# Mutating a nanobody against redox-active disulfide protein 2

The target is bacterial redox-active disulfide protein 2: MLIEVFGPGCAKCETLLRNAKAAVEQSGGDHAVVKISDYAAMAARGILSTPALAIDGQLKFQGKVASPTEILDLIKA

The starting nanobody, numbered sequentially along its chain: QVQLQESGGGLVQAGGSLRLSCAVSGILVELYATYWYRQAPGKQRELVAIIMSSGSTFYADSAKGRFTISRDNTKNTVYLQMDNLKPEDTAVYYCNALRGTASYWGQGTQVTVSS

Co-folded model of the target and the binder:
Amino acid sequence: MLIEVFGPGCAKCETLLRNAKAAVEQSGGDHAVVKISDYAAMAARGILSTPALAIDGQLKFQGKVASPTEILDLIKA
Amino acid sequence: QVQLQESGGGLVQAGGSLRLSCAVSGILVELYATYWYRQAPGKQRELVAIIMSSGSTFYADSAKGRFTISRDNTKNTVYLQMDNLKPEDTAVYYCNALRGTASYWGQGTQVTVSS
């Protein structure tokens, strides 16, 4: 499973990255977390508001910092 | 200097196949995540497929079961095999190599699928 965290490195973006890593660790599976700060890549993914998160190439949300529990629920869905 | 060059596009009838290549120089593509995107006339660019440096692959729903991304490290090249092509696959296809803050784009290759 691939978790992509989008953002230019703001405080909210770093919090989402930490929360995504925590959710992945709690899930107990083999998952990768990647941070993406390229504006052209974010535009291509339809991202208008950072931070944003995608799972397996599908954008799940933008413009908020989800908790580790919320991200874990998205992983398990 | 880093350069990504897409090739293999062209005109194909529906149901046909094409293999796109993204030839890379200036970096070792195996150390990068490589993405394929496409942009149809009048539409925004959209994700097609991803291959991670680890070799793990991921696909957009529109590509699943028909397209295969792969990498040949000895040729420093990433491929997109496209099977059972449909007119809605008509687009310019771009590759993007990404590692940390580094991001490089190719110029695109046109794929046209006629009915």

Every structure and outcome here comes from a model's prediction, not from an experiment.

## L98V/T101E

What does L98V/T101E do to binding? It enhances predicted binding, and this variant becomes the template for further mutations.

In CDR3, L98 rests on target I36, whereas the shorter valine only grazes target V34 and K35. T101 merely brushes target S37, but glutamate hydrogen-bonds to it and forms a salt bridge with K35. These bonds may outweigh its proximity to the target's negative E14, though neither mutation is tested alone.

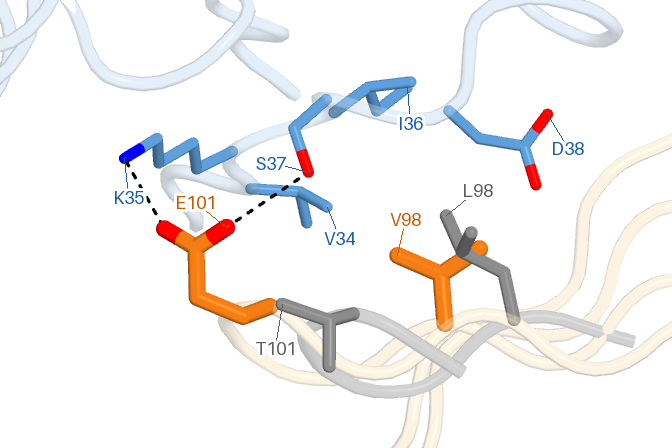
L98V/T101E beside target V34 through D38, with old side chains gray, new ones orange and target residues blue. Only one of the repeated predictions is pictured each time, with dashes for its possible hydrogen bonds; only those that persist from model to model count as bonds in the text.

## S103G

What is the expected affinity change for S103G? A large decrease.

CDR3's S103 hydrogen-bonds to and packs against D38 in a target loop. With glycine, the model finds no reliable pose. Losing the side chain and loosening the backbone could both contribute.

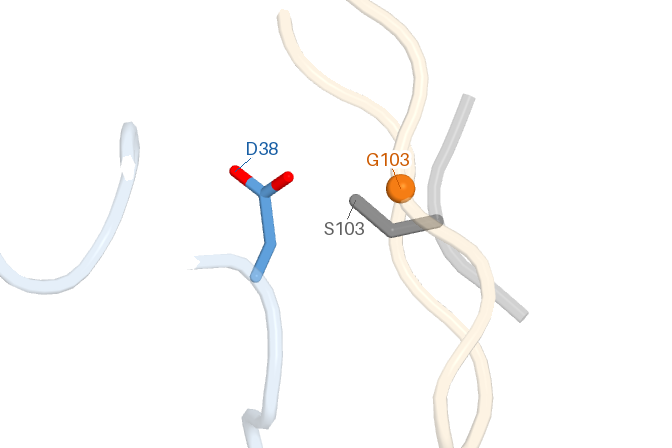
S103G beside target D38.

## I50L/S103I

How does binding shift with I50L/S103I? The prediction shifts sharply downward.

I50 in CDR2 lies against target L2, and leucine moves its branch point. At 103, isoleucine puts a hydrocarbon where a hydroxyl meets target D38. No dependable pose emerges, and either change could be responsible.

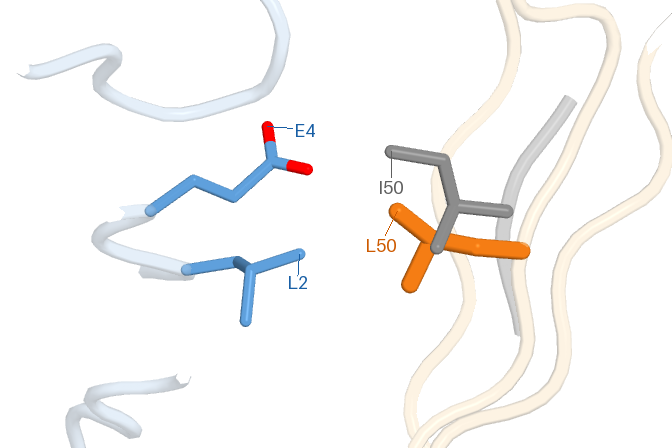
I50L near target L2 and E4.

## G100Q/S103G

Would G100Q/S103G strengthen the grip? No, the predicted grip is far weaker.

Glutamine adds bulk where CDR3's G100 skims target K35, and the complex cannot be placed confidently. S103G does that by itself, so this says little about glutamine.

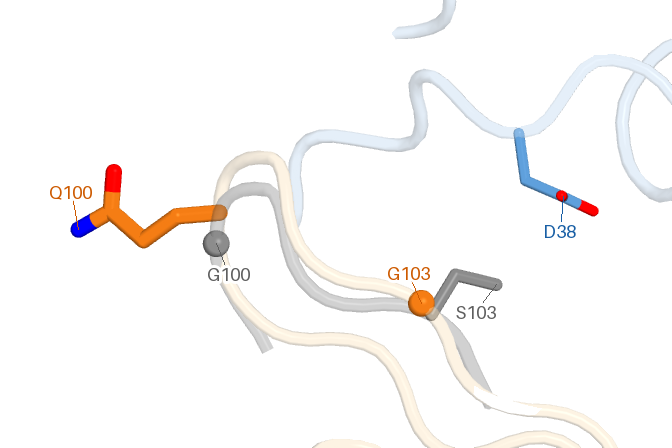
G100Q/S103G with target D38.

## A33R/I50L

How would we characterise A33R/I50L? As strongly unfavourable for predicted binding.

A33 in CDR1 has no steady target contact, and arginine introduces a long, charged side chain. Meanwhile, I50L again reshapes the residue touching target L2. With no trustworthy pose, the effects cannot be separated.

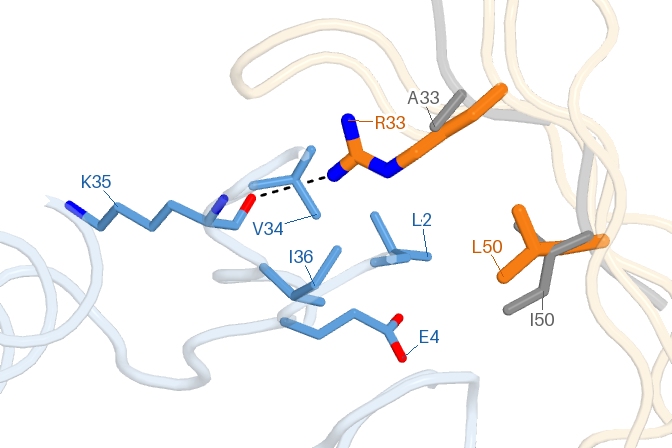
A33R/I50L near target L2, E4, V34, K35 and I36.

## Y35A/G100V

What does Y35A/G100V do to binding? It severely impairs modelled binding.

CDR1's Y35 hydrogen-bonds to target E4 and packs against E4 and I36. Alanine removes both ring and hydroxyl, while valine may crowd CDR3 near target K35. Either could explain why no convincing pose appears.

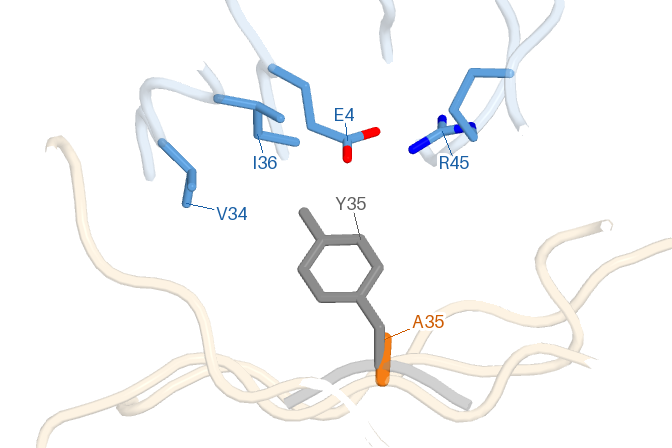
Y35A, laid onto the earlier design's pose, with target E4, V34, I36 and R45.

## F58H/S103K

What affinity change is expected for F58H/S103K? A steep drop.

CDR2's F58 covers target M1, L2 and D56, and histidine is smaller and more polar. Lysine at 103 could in principle pair with target D38, but is much longer than serine. The pose is too uncertain to show which matters.

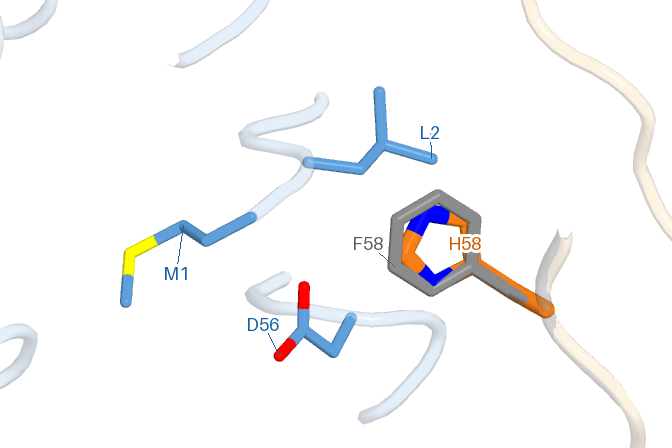
F58H, laid onto the earlier design's pose, with target M1, L2 and D56.

## N96Y

How does binding shift with N96Y? It shifts upward in the model, and the template takes on Y96.

N96 in CDR3 makes no lasting target contact. Tyrosine reaches target D38 and the helical A41, and binder V98 now packs on target I36. The added packing apparently outweighs the loss of binder E101's hydrogen bond to target S37 and binder S103's hold on D38.

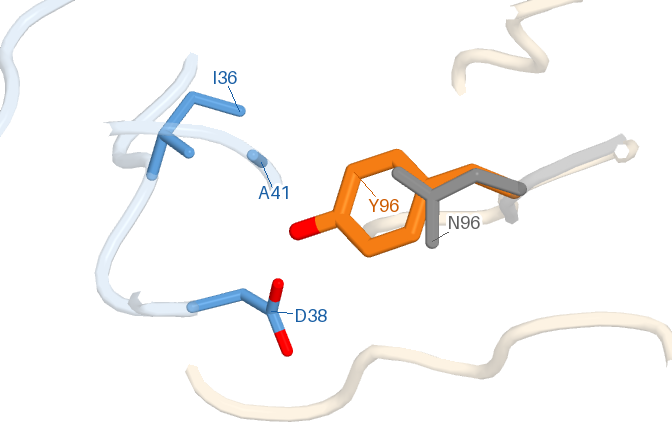
N96Y beside target I36, D38 and A41.

## F58W/Y96W

Would F58W/Y96W tighten the grip? No, it greatly weakens the computed grip.

W58 hydrogen-bonds to the backbone of target D56 and packs on D56 and G57, but gives up M1 and L2. W96 adds target I36 to tyrosine's contacts. Elsewhere, binder I50 leaves target L2, binder V98 leaves I36, and binder Q44 loses a hydrogen bond to target A43's backbone. The bigger rings may disturb the surrounding fit.

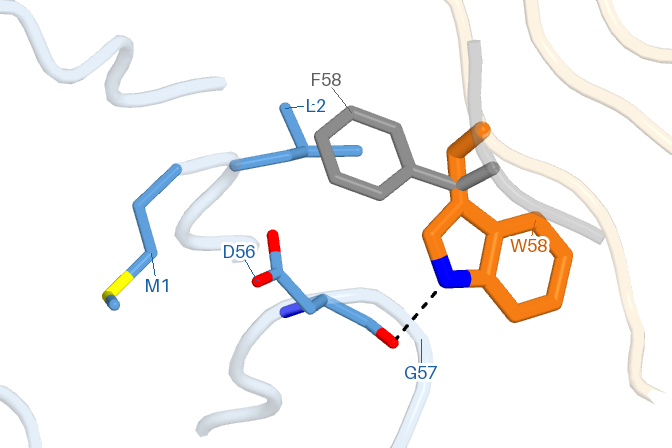
F58W with target M1, L2, D56 and G57.

## Y96T/S103G

How does Y96T/S103G affect binding? Very unfavourably, by prediction.

Threonine removes the ring lying on target D38 and A41, and glycine replaces a serine that now only grazes D38. No reliable pose results. Since S103G is already suspect, threonine's share is unknown.

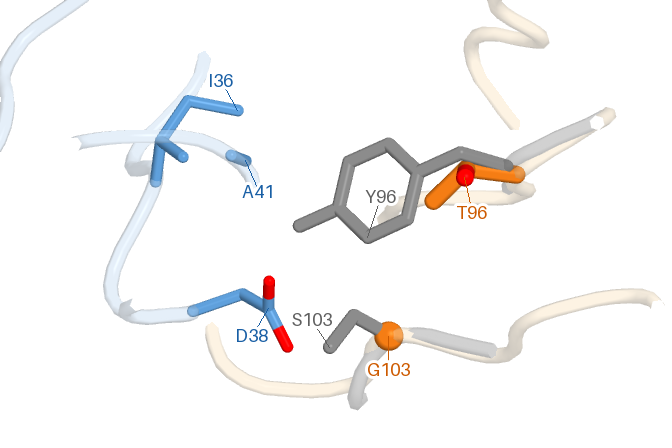
Y96T/S103G, laid onto the earlier design's pose, with target I36, D38 and A41.

## Y35Q/M52N

What does Y35Q/M52N do to binding? It improves predicted binding, and both mutations join the template.

Q35 keeps the hydrogen bond to target E4 without the ring's packing. In CDR2, N52 retains methionine's contact with target L2 but not V34. Binder A33 now reaches L2, framework Y37 hydrogen-bonds to target R45, and binder G100 makes a backbone-to-backbone hydrogen bond with target K35.

In exchange, binder F58 leaves target M1 and L2, and binder E101 loses its salt bridge. Smaller side chains may let the nanobody settle more closely against the target's strands.

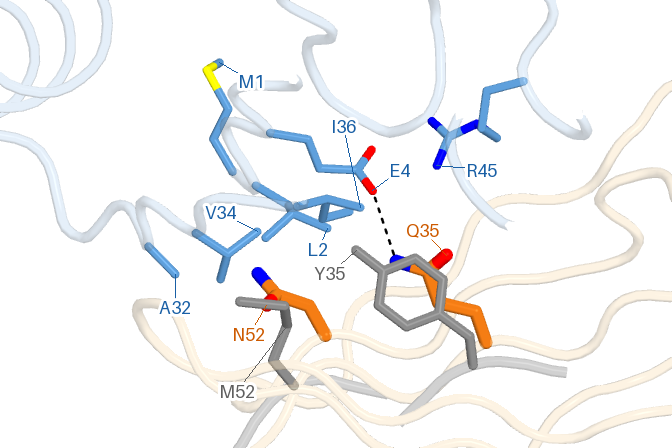
Y35Q/M52N with target M1, L2, E4, A32, V34, I36 and R45.

## S56R/F58L

What is the expected affinity change for S56R/F58L? A large decrease.

Arginine replaces a CDR2 serine with no steady contact, while leucine removes the aromatic face resting on target D56. The model cannot settle on a pose, leaving the cause open.

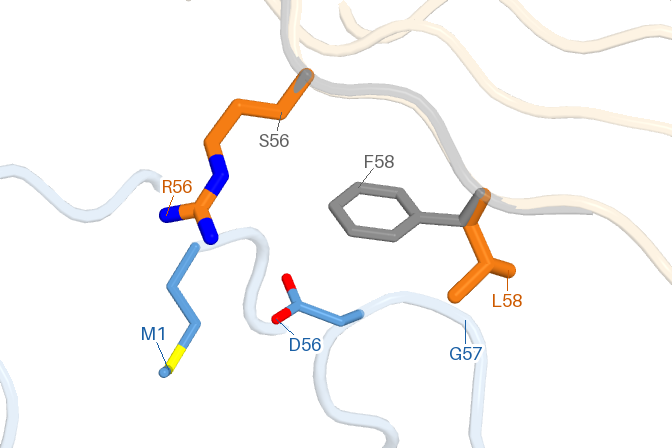
S56R/F58L, laid onto the earlier design's pose, with target M1, D56 and G57.

## V98L/E101T

How does binding shift with V98L/E101T? Predicted binding falls a long way with these original residues restored.

L98 adds target I36 to valine's contact with V34. T101 still packs on target K35 and removes the like charge near target E14. The only packing lost is between binder N52 and target L2, so the contacts hardly explain so large a fall.

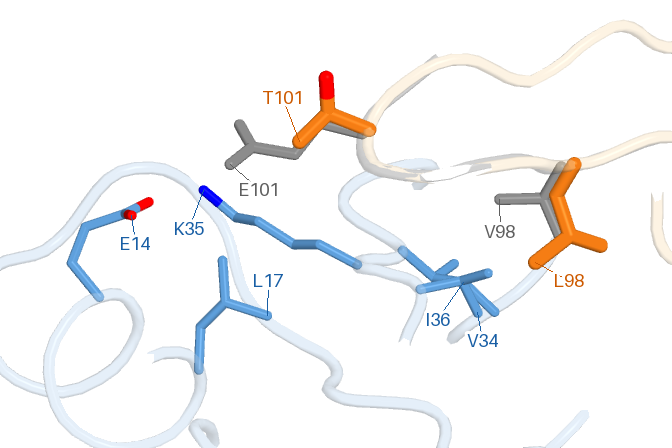
V98L/E101T with target E14, L17, V34, K35 and I36.

## S56R

Would S56R alone strengthen the grip? No, the modelled grip weakens.

Arginine forms a salt bridge with target D56, where serine makes no steady contact. Perhaps the bridge fails to repay the cost of stripping water from the charges and pinning a flexible side chain. The drop is milder than with S56R/F58L, suggesting that losing binder F58 adds harm.

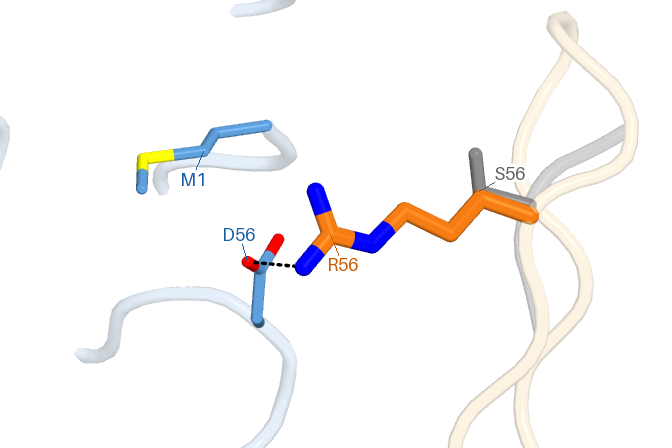
S56R with target M1 and D56.

## Q35Y

How would we characterise Q35Y? As unfavourable: predicted binding suffers.

Tyrosine keeps the hydrogen bond to target E4 and packs against it again. Binder F58 regains target M1 and L2, and binder E101 its salt bridge. However, binder A33 leaves L2, and the hydrogen bonds from binder Y37 to target R45 and binder G100 to target K35 disappear. This isolates glutamine's benefit alongside N52, probably through the neighbouring contacts it permits.

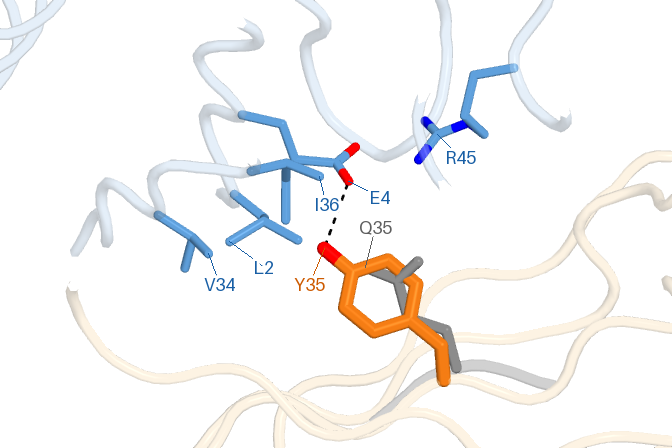
Q35Y with target L2, E4, V34, I36 and R45.

## Y96F/S103N

What does Y96F/S103N do to binding? It enhances computed binding, and both mutations are kept.

F96 packs on target I36 and A41 just as tyrosine does in the template, so the hydroxyl looks dispensable. Where serine only brushes target D38, N103 packs against it and hydrogen-bonds to the backbone of K35, S37 and D38. Binder E101 also reaches target L17. Asparagine's amide, which both donates and accepts hydrogen bonds, is the likelier contributor, though it is not tested alone.

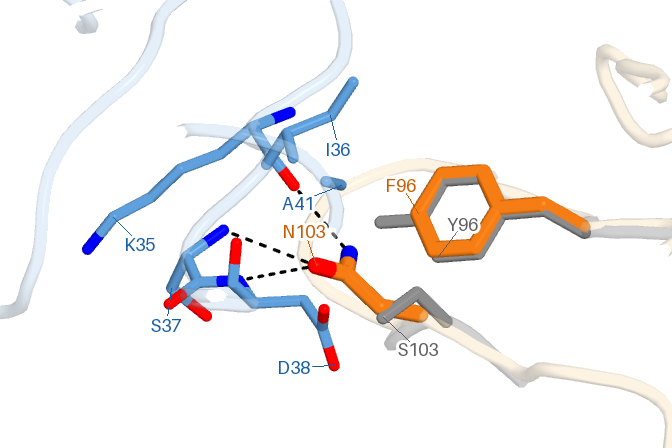
Y96F/S103N with target K35, I36, S37, D38 and A41.

## What this target wants

The best design carries Y35Q/M52N/N96F/L98V/T101E/S103N. It has a confidently modelled interface and is predicted to bind far better than the start.

Its sequence is: QVQLQESGGGLVQAGGSLRLSCAVSGILVELYATQWYRQAPGKQRELVAIINSSGSTFYADSAKGRFTISRDNTKNTVYLQMDNLKPEDTAVYYCFAVRGEANYWGQGTQVTVSS

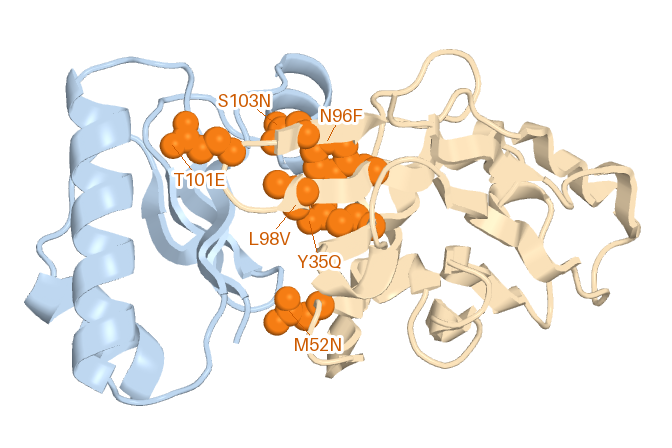
The final complex, with the target pale blue, the binder pale orange and side chains that differ from the start as orange spheres.

The predictions favour a CDR3 fitted to the target's stretch from V34 to A41. That means phenylalanine or tyrosine at 96 against I36 and A41, and a compact polar residue at 103, with asparagine reaching the target backbone. Binder V98 and E101 are favoured as a pair, and G100 supplies a backbone hydrogen bond.

Near target E4, the model prefers glutamine to tyrosine at binder position 35, with A33 and N52 on target L2. Binder F58 covers target D56. Framework Y37, R45, L47 and W105 hold the target helix from A40 to R45.

The clearest substitutions to avoid are glycine at 103 and arginine at 56, each unfavourable alone. Replacing binder I50, F58 or G100, or putting tryptophan or threonine at 96, fares badly too, but only in pairs that leave the blame uncertain. An extra salt bridge or a larger ring does not guarantee a better prediction.